The target was the acyl carrier protein of Stenotrophomonas (residues unprefixed): MKGNLRERDALSPTGFYDQYYADSGLDQEIVGELLEHVADELRLPSGKLRPGDRFSKELSPGEAHSWDSGYGVLIFELQSLARKRGIAVDRRVDSLDDYIRIMAGIY

The starting antibody Fv (heavy chain H:, light chain L:, each numbered sequentially) was: VH: QVQLVQSGAEVKKPGASVKVSCKASGYTFFFNTFHWVRQAPGQGLEWMGYIYANIGLAKYNEKFKGKATMTSDTSASTAYMELSSLRSDDTAVYYCARPGKFYGRSLAYWGQGTTVTVSS VL: DIVMTQSPSTLSASVGDRVTITCKASQSVGDRLAWYQQKPGKAPKLLISDADDLQSGVPSRFSGSGSGTEFTLTISSLQPDDFATYFCQQRYDRPWTFGQGTKLEIK

Computed backbone of the complex, before any changes:
């Protein structure tokens, strides 16, 4: 998993947005903050992340650190924020793109 | 523009507690995070942790677990840090700070600092 | 914890001098390094993020360079307003540690 991330070119948050979200209608500042937040929580290089990356695969820690699940924290935050706003999350959060789009829609 | 205004200086005795506030104004970040940084007299800066004010989730520097408790107001415009069981070596200036928009979450906005003095 | 070591601890210089301050990390932090300026009785001020990104409103005489474990802050022509203490901070892995500081004094 992490080996595939090492082979990628690094994108700035602006480059990530311009390449993958320019036509999305999503706010550039919000997409960038979500990218950086996911990278920080998972302890991955943000410039190497791509929208299609899945939390169970490309974004998986790959180590036996059962209590250090950054994905669990990300999902807890999403569910807590959705509950606070009275919003039902009606699809799975499998990829980085799922996370970005669902979180941007809640806020 | 973003402004962070902290509560005033405190003088406390050993064993007491203190609660420092940090009120943000200007605009709301998506995650609305508040960092806390301490600086003992004549010393450098120490990162203490941060709180995601929107959901009240805090992450601590291990050094300050049990000493500091970070909370936030339900309005998400004010963060708090409580220091318990104060000792003389807790005397310091305590800053709140927030990251800038895009750029690596470096601490672009700082409060004026709150001086906490612990003395007999 | 990643240890950030600055050198020198104190630097004496004159107005107009070119000044270089170094920050060394105990392990690679990529480009996730910020520089701050602090004057007595004041909060720190962010100068540079992500090793070389100059913050808006910071004079162009300030520049940063480096990646991995070694970073420099350069002031190309020292001005009276630049006498202060400078700190680096890594934002690669929590806790996000600061260097011990470099005090820049007038000669």
């Amino acid at each position: 998993m992490k080996g595939n991330l090492r082979e990628r070119d690094a994108l700035s948050p602006t480059g990530f947005y311009d390449q993958y979200y320019a036509d999305s209608g999503l706010d550039q500042e919000i997409v960038g903050e979500l990218l950086e937040h996911v990278a920080d929580e998972l302890r991955l290089p943000s410039g190497k992340l791509r929208p299609g990356d899945r939390f169970s695969k490309e974004l998986s820690p790959g180590e036996a650190h059962s209590w250090d699940s950054g994905y669990g924290v990300l999902i807890f935050e999403l569910q807590s924020l959705a509950r606070k706003r009275g919003i039902a999350v009606d699809r799975r959060v499998d990829s980085l793109d799922d996370y970005i789009r669902i979180m941007a829609g809640i806020y | 523009q973003v402004q962070l205004v902290q509560s005033g200086a405190e003088v406390k005795k050993p064993g007491a507690s203190v609660k420092v506030s940090c009120k943000a104004s200007g605009y709301t970040f998506f995650f609305n995070t508040f960092h806390w940084v301490r600086q003992a007299p004549g010393q450098g800066l120490e990162w203490m942790g941060y709180i995601y004010a929107n959901i009240g989730l805090a992450k601590y520097n291990e050094k300050f677990k049990g000493k500091a408790t970070m909370t936030s107001d339900t309005s998400a415009s004010t963060a708090y840090m409580e220091l318990s069981s104060l000792r003389s070596d807790d005397t310091a200036v305590y800053y709140c700070a927030r990251p800038g928009k895009f750029y690596g979450r470096s601490l672009a906005y700082w409060g004026q600092g709150t001086t906490v003095t612990v003395s007999s | 914890d990643i240890v950030m070591t600055q050198s020198p601890s104190t630097l004496s210089a004159s107005v107009g001098d070119r000044v270089t301050i170094t920050c060394k990390a105990s392990q690679s932090v990529g480009d996730r390094l910020a520089w701050y300026q602090q004057k007595p009785g004041k909060a720190p001020k962010l100068l540079i993020s992500d090793a070389d990104d100059l913050q808006s409103g910071v004079p162009s005489r300030f520049s940063g360079s480096g990646s991995g474990t070694e970073f420099t802050l350069t002031i190309s022509s020292l001005q009276p307003d630049d006498f202060a203490t400078y700190f680096c901070q890594q934002r690669y892995d929590r806790p996000w540690t600061f260097g011990q500081g470099t005090k820049l004094e007038i000669k």

All structures and binding effects described here were predicted, and none was measured.

In design 1, H:tyrosine 52 was changed to phenylalanine, and predicted binding was indistinguishable from that of the reference (the best design so far, initially the starting Fv). H:Tyr52 had packed against target His37 and hydrogen-bonded to it. Lacking the hydroxyl, phenylalanine lay against Glu77 and Leu81 instead, which may have offset the loss. The replacement was not kept.

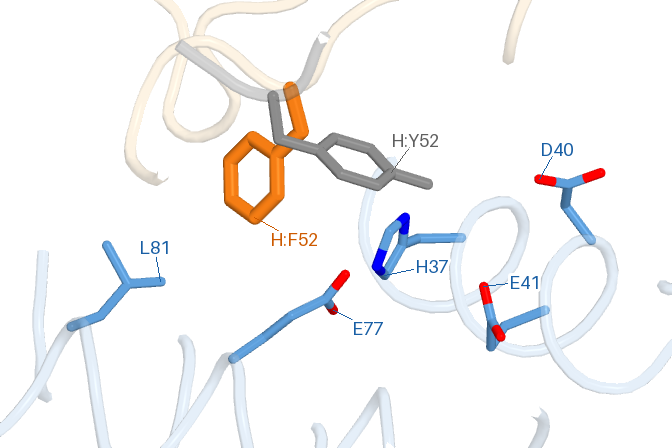
H:tyrosine 52 (old side chain, gray) to phenylalanine (new, orange), with target His37, Glu77 and Leu81 (blue). Each close-up shows one of several predicted models, with close polar atoms joined by dashes; some don't hold up in repeat predictions, and the text doesn't count them.

For design 2, calculations indicated that H:asparagine 54 to aspartate with L:aspartate 31 to tyrosine was neutral toward complex formation. H:Asp54 preserved the backbone hydrogen bond to target Lys84, an interaction that requires no particular side chain. L:Asp31 had made no steady contact, and the tyrosine only grazed Ser46. Neither replacement was retained.

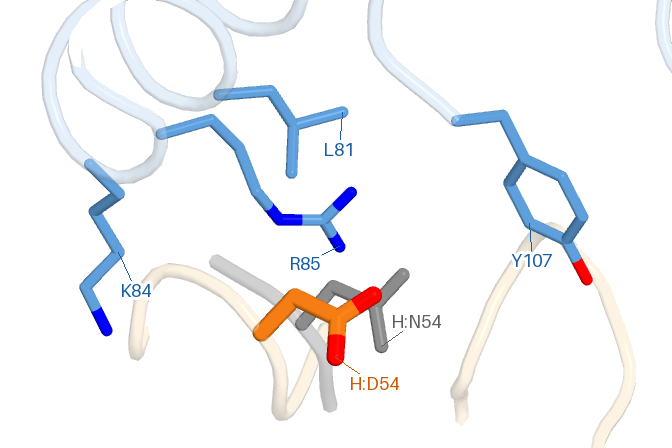
H:asparagine 54 to aspartate, with target Leu81, Lys84, Arg85 and Tyr107.

Design 3 carried H:phenylalanine 30 to glutamine, and the computed verdict was an impaired binder. H:Phe30 had rested on target Ile30, Leu34, Met103 and Tyr107, with a backbone hydrogen bond to Glu33. A polar amide presumably suited this hydrophobic patch poorly, although the variant could not be placed reliably on the target. The reference stood.

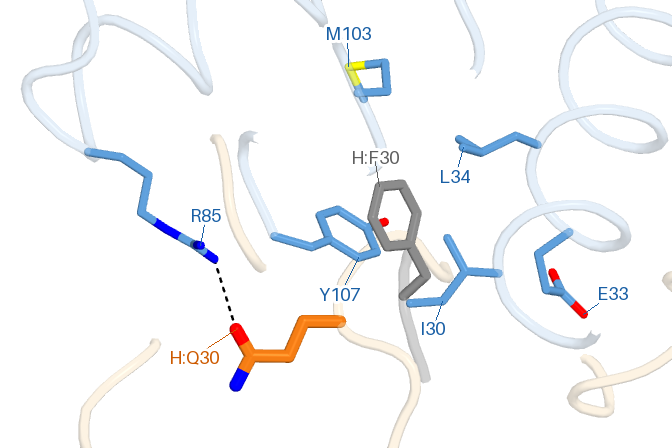
H:phenylalanine 30 to glutamine, with target Ile30, Leu34, Met103 and Tyr107.

In design 4, H:phenylalanine 30 to methionine was a predicted loss for binding. Again no dependable pose emerged, so the new contacts were unknown. Methionine is nonpolar but flexible, which suggested that this patch was sensitive to shape as well as hydrophobicity. Phenylalanine was retained.

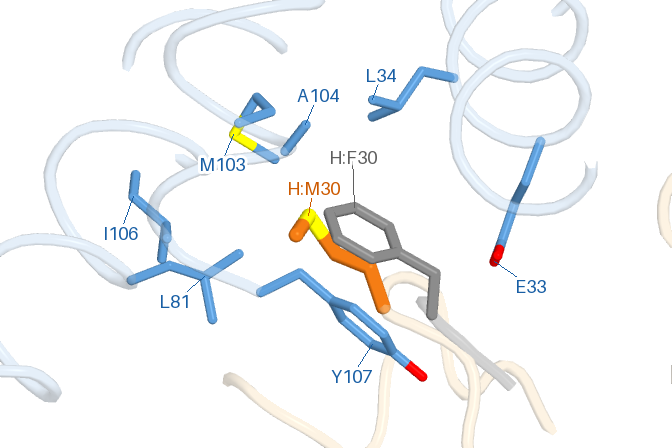
H:phenylalanine 30 to methionine, with target Leu34, Leu81, Met103 and Tyr107.

With H:phenylalanine 30 to valine and H:lysine 101 to asparagine, the modelled grip of design 5 neither tightened nor loosened. Valine packed against target Ile30, Glu33 and Tyr107 and kept the backbone bond, but did not reach Leu34 or Met103. H:Asn101 merely brushed Glu29, with which the lysine had formed a salt bridge. H:Tyr52 gained packing against Glu77, but the contacts did not readily explain why the losses were tolerated. The reference was unchanged.

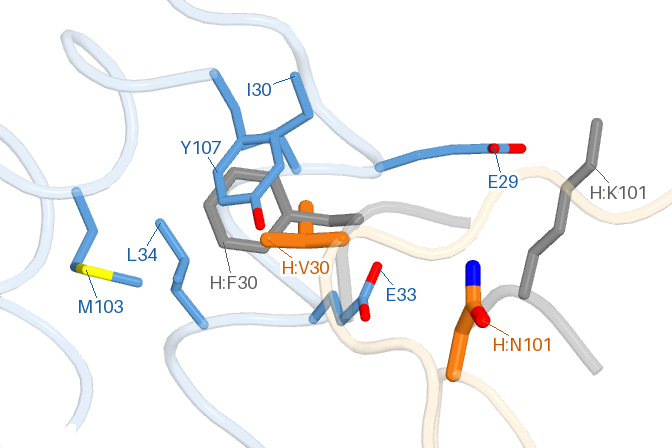
H:phenylalanine 30 to valine and H:lysine 101 to asparagine, with target Glu29, Ile30, Glu33 and Tyr107.

Design 6, combining H:lysine 101 to glycine with H:phenylalanine 102 to tyrosine, was set against the reference, and their predicted binding could not be told apart. Glycine gave up the salt bridge to target Glu29. H:Tyr102 kept the ring's packing against Gln28 and Glu29, extended it to Pro13 and Gly32, and hydrogen-bonded to Thr14 and Gln28. Gains and losses may have cancelled, and the pair was set aside.

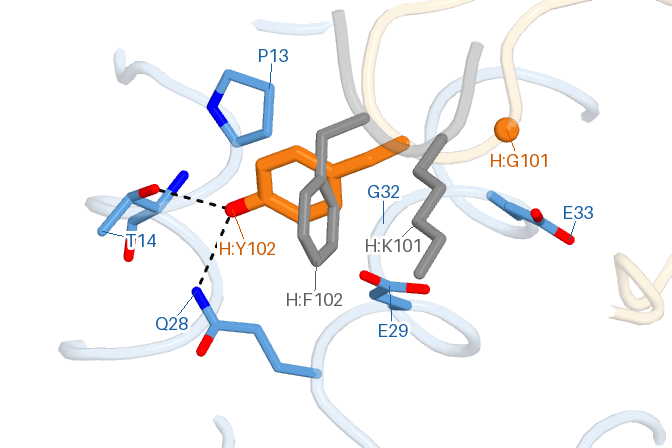
H:lysine 101 to glycine and H:phenylalanine 102 to tyrosine, with target Pro13, Thr14, Gln28 and Glu29.

For design 7, calculations indicated that H:phenylalanine 102 to tyrosine with L:arginine 94 to tyrosine favored complex formation. The ring at H:102 shifted from target Gln28 and Glu29 to Pro13 and Gly32. L:Arg94 had formed a salt bridge with Asp40 but also sat near the like-charged Arg43, whereas L:Tyr94 made no lasting contact. Relief of that repulsion may have helped, as may new packing of H:Leu57 against Phe76, but neither replacement was tested alone. This design became the reference.

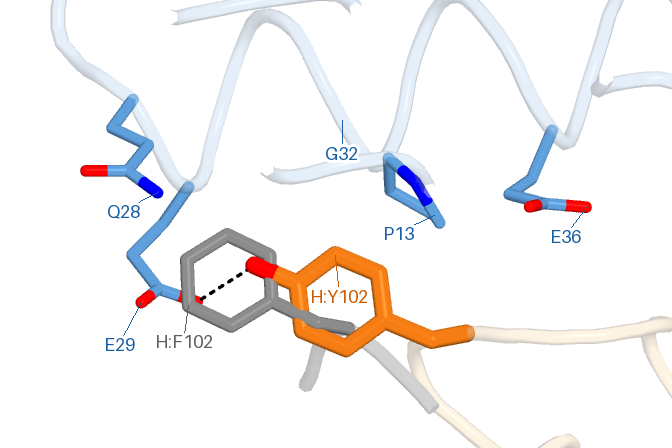
H:phenylalanine 102 to tyrosine, with target Pro13, Gln28, Glu29 and Gly32.

Design 8 carried H:phenylalanine 29 to serine and H:glycine 56 to aspartate, and the computed verdict was an improved binder. H:Phe29 had leaned on target Glu33, to which serine instead made a hydrogen bond. H:Asp56 formed a salt bridge with Lys84, where glycine had offered no steady contact. Each gave a charged target residue a complementary partner, though their contributions could not be separated. Both were carried forward.

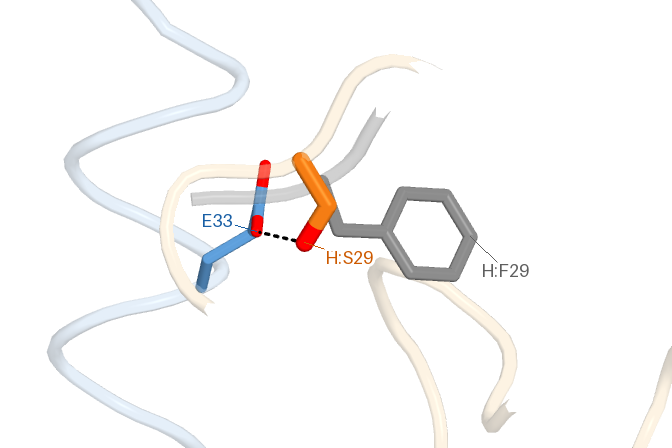
H:phenylalanine 29 to serine, with target Glu33.

In design 9, H:tyrosine 103 to aspartate was a predicted gain for binding. The tyrosine had packed against target Pro13 and the aspartate had no stable partner, so local contacts did not explain the result. The benefit may have been indirect: H:Ser29 exchanged its bond to Glu33 for a backbone hydrogen bond to Tyr107, H:Ala53 gained one to Lys84, and H:Tyr52 regained its packing against His37. H:Asp103 entered the reference.

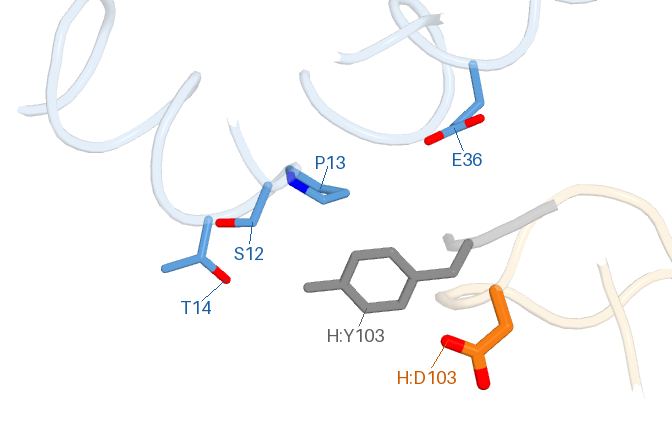
H:tyrosine 103 to aspartate, with target Ser12, Pro13, Thr14 and Glu36.

With H:tyrosine 52 to phenylalanine, the modelled grip of design 10 loosened sharply. The ring left target His37 for Glu77, while H:Ala53 lost its backbone bond to Lys84 and H:Leu57 its packing against Glu77. The same replacement had been neutral in design 1, suggesting that the interface had since come to depend on how the tyrosine was seated. H:Tyr52 stayed.

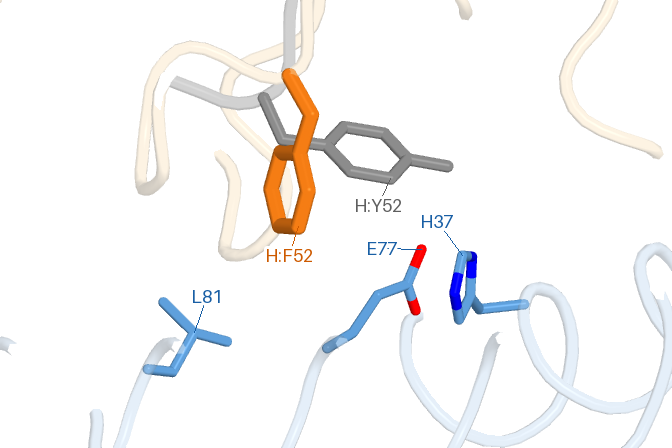
H:tyrosine 52 to phenylalanine, with target His37, Glu77 and Leu81.

Design 11, L:arginine 91 to asparagine, was compared with the reference, and its predicted binding was about the same. The salt bridge to target Asp40 disappeared with no new contact in its place, and H:Arg105 lost its hold on His37. Other arginines near Asp40 may have made this bridge dispensable. The replacement was not adopted.

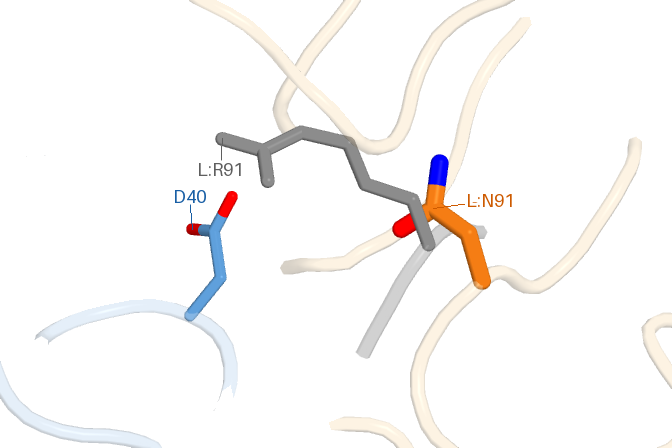
L:arginine 91 to asparagine, with target Asp40.

For design 12, calculations indicated that L:aspartate 31 to tyrosine favored complex formation. The aspartate had not engaged the target steadily, whereas tyrosine packed against Pro45 and hydrogen-bonded to the backbone of Ser46. An aromatic ring bearing a hydroxyl probably suited both features of this target loop. In design 2, with another background and an accompanying replacement, it had scarcely reached the loop. L:Tyr31 joined the reference.

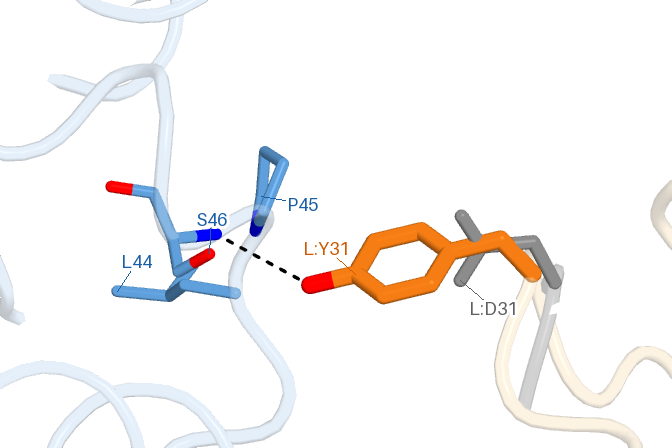
L:aspartate 31 to tyrosine, with target Leu44, Pro45 and Ser46.

Design 13 carried H:phenylalanine 30 to isoleucine and L:tyrosine 92 to phenylalanine, and the computed verdict was a severely impaired binder. Isoleucine lost the ring's contacts with target Leu81 and Met103, while H:Phe31 also left Met103 and H:Tyr52 stopped packing against His37. L:Phe92 still lay against Arg43 and added a backbone hydrogen bond to it. Poorer hydrophobic packing was a plausible cause, but the replacements were not separated, and valine had been tolerated at H:30 in design 5. Both were discarded.

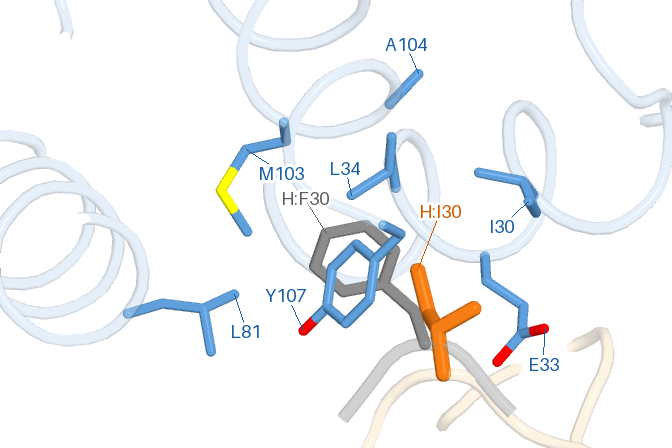
H:phenylalanine 30 to isoleucine, with target Ile30, Leu34, Leu81, Met103 and Tyr107.

In design 14, H:serine 29 to threonine with H:isoleucine 55 to valine was a large predicted loss for binding. Threonine packed against target Glu33 and lacked the serine's backbone bond to Tyr107. The shorter valine kept Leu81 but no longer reached Glu77. Either loss could have mattered, although each side chain differed by only one carbon. The reference was retained.

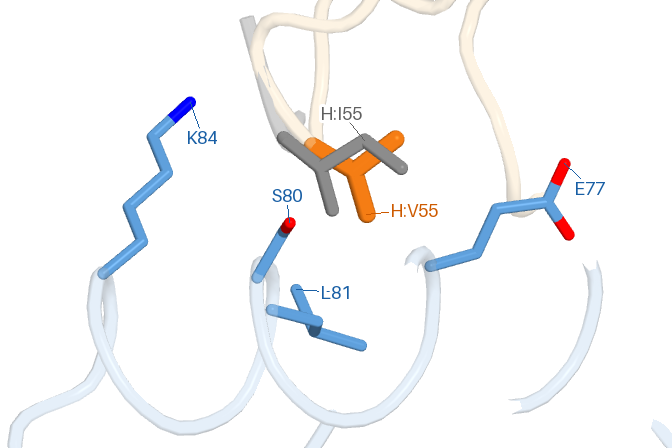
H:isoleucine 55 to valine, with target Glu77, Ser80, Leu81 and Lys84.

With H:phenylalanine 30 to tyrosine, the modelled grip of design 15 loosened. Tyrosine preserved the ring's contacts and added a hydrogen bond to the backbone of target Met103, but H:Ser29 lost its bond to Tyr107 and H:Leu57 its packing against Glu77. Fitting a hydroxyl into the hydrophobic patch may have cost more than the new bond returned. The replacement was dropped.

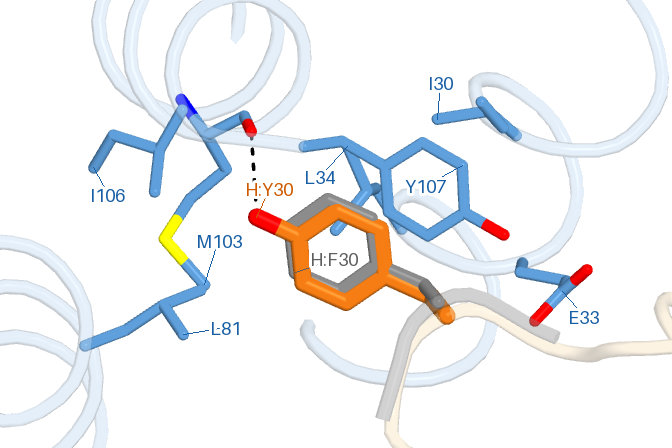
H:phenylalanine 30 to tyrosine, with target Ile30, Leu34, Met103 and Tyr107.

Design 16, combining H:phenylalanine 31 to leucine with H:isoleucine 55 to phenylalanine, was set against the reference, and its predicted binding was far inferior. Leucine kept target His37 and gained a backbone bond to Glu33 but lost Met103, while H:Phe55 kept Leu81 but lost Glu77. H:Phe30 also parted from Leu81, H:Ser29 from Tyr107 and H:Asp56 from Lys84, suggesting that the altered shapes together unsettled their neighbors. Neither was kept.

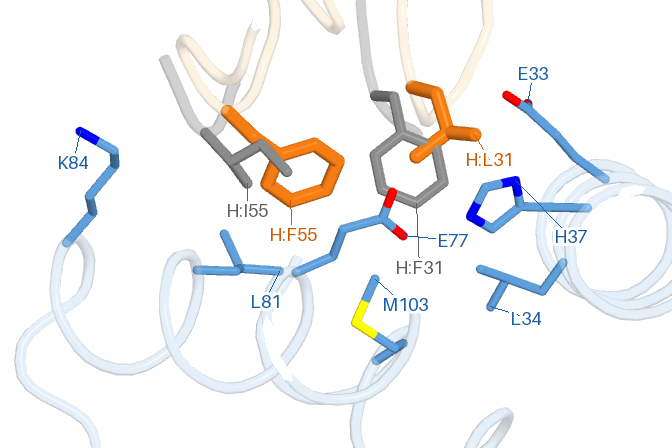
H:phenylalanine 31 to leucine and H:isoleucine 55 to phenylalanine, with target His37, Glu77, Leu81 and Met103.

For design 17, calculations indicated that H:phenylalanine 31 to histidine with L:arginine 91 to tyrosine strongly disfavored complex formation. H:Phe31 had packed against target His37 and Met103, and L:Arg91 had paired with Asp40, but the variant gave no trustworthy pose. Because that salt bridge had been dispensable in design 11, the polarity of histidine or the bulk of tyrosine seemed a likelier cause. The reference stood.

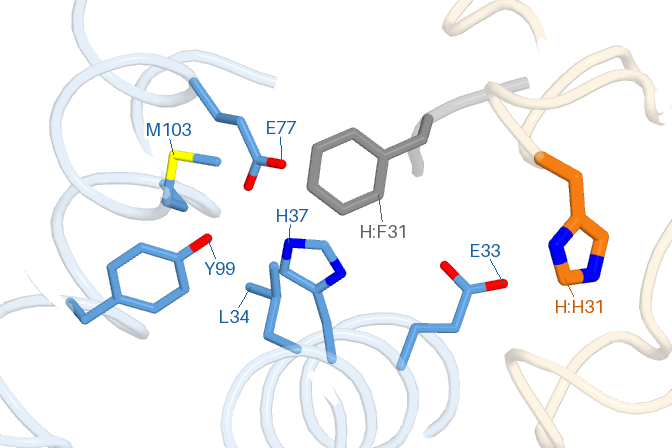
H:phenylalanine 31 to histidine, laid onto the earlier design's pose, with target Leu34, His37, Tyr99 and Met103.

Design 12 was the best overall, with a confidently modelled interface and far better predicted binding than the starting Fv. It had acquired H:Ser29, H:Asp56, H:Tyr102, H:Asp103, L:Tyr31 and L:Tyr94, and its sequence was: VH: QVQLVQSGAEVKKPGASVKVSCKASGYTSFFNTFHWVRQAPGQGLEWMGYIYANIDLAKYNEKFKGKATMTSDTSASTAYMELSSLRSDDTAVYYCARPGKYDGRSLAYWGQGTTVTVSS VL: DIVMTQSPSTLSASVGDRVTITCKASQSVGYRLAWYQQKPGKAPKLLISDADDLQSGVPSRFSGSGSGTEFTLTISSLQPDDFATYFCQQRYDYPWTFGQGTKLEIK

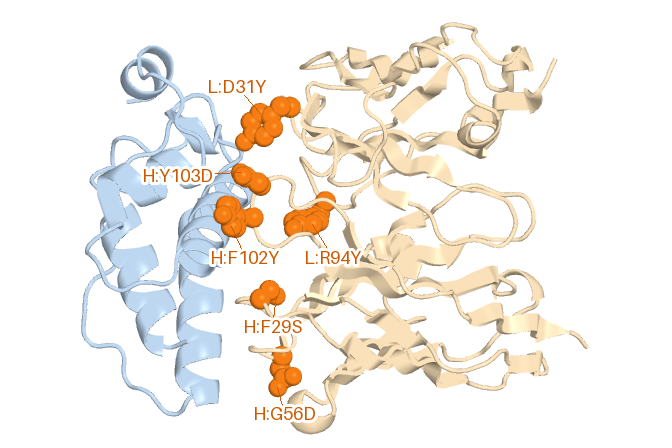
The final complex, with the target pale blue, the binder pale orange and side chains differing from the start as orange spheres.

Taken together, the predictions favored a hydrophobic center, with H:Phe30 against target Ile30, Leu34, Leu81, Met103 and Tyr107, H:Phe31 against His37 and Met103, H:Tyr52 against His37, and H:Ile55 against Glu77 and Leu81. Around it, they favored designs with a small polar residue at H:29, a carboxylate at H:56 facing Lys84, aspartate over tyrosine at H:103, and tyrosines at H:102 and L:31 beside Pro13 and Pro45, respectively. Complementary charges completed the modelled interface: H:Lys101 met Glu29, L:Asp93 met Arg43, and H:Arg105, L:Arg32 and the dispensable L:Arg91 met Asp40.

The predictions argued against glutamine, methionine or tyrosine at H:30, against removing the H:Tyr52 hydroxyl from the refined interface and, less certainly, against a positive charge at L:94 near target Arg43. Paired replacements that reshaped H:30, H:31 or H:55 in that interface were all strongly disfavored, even when they looked conservative.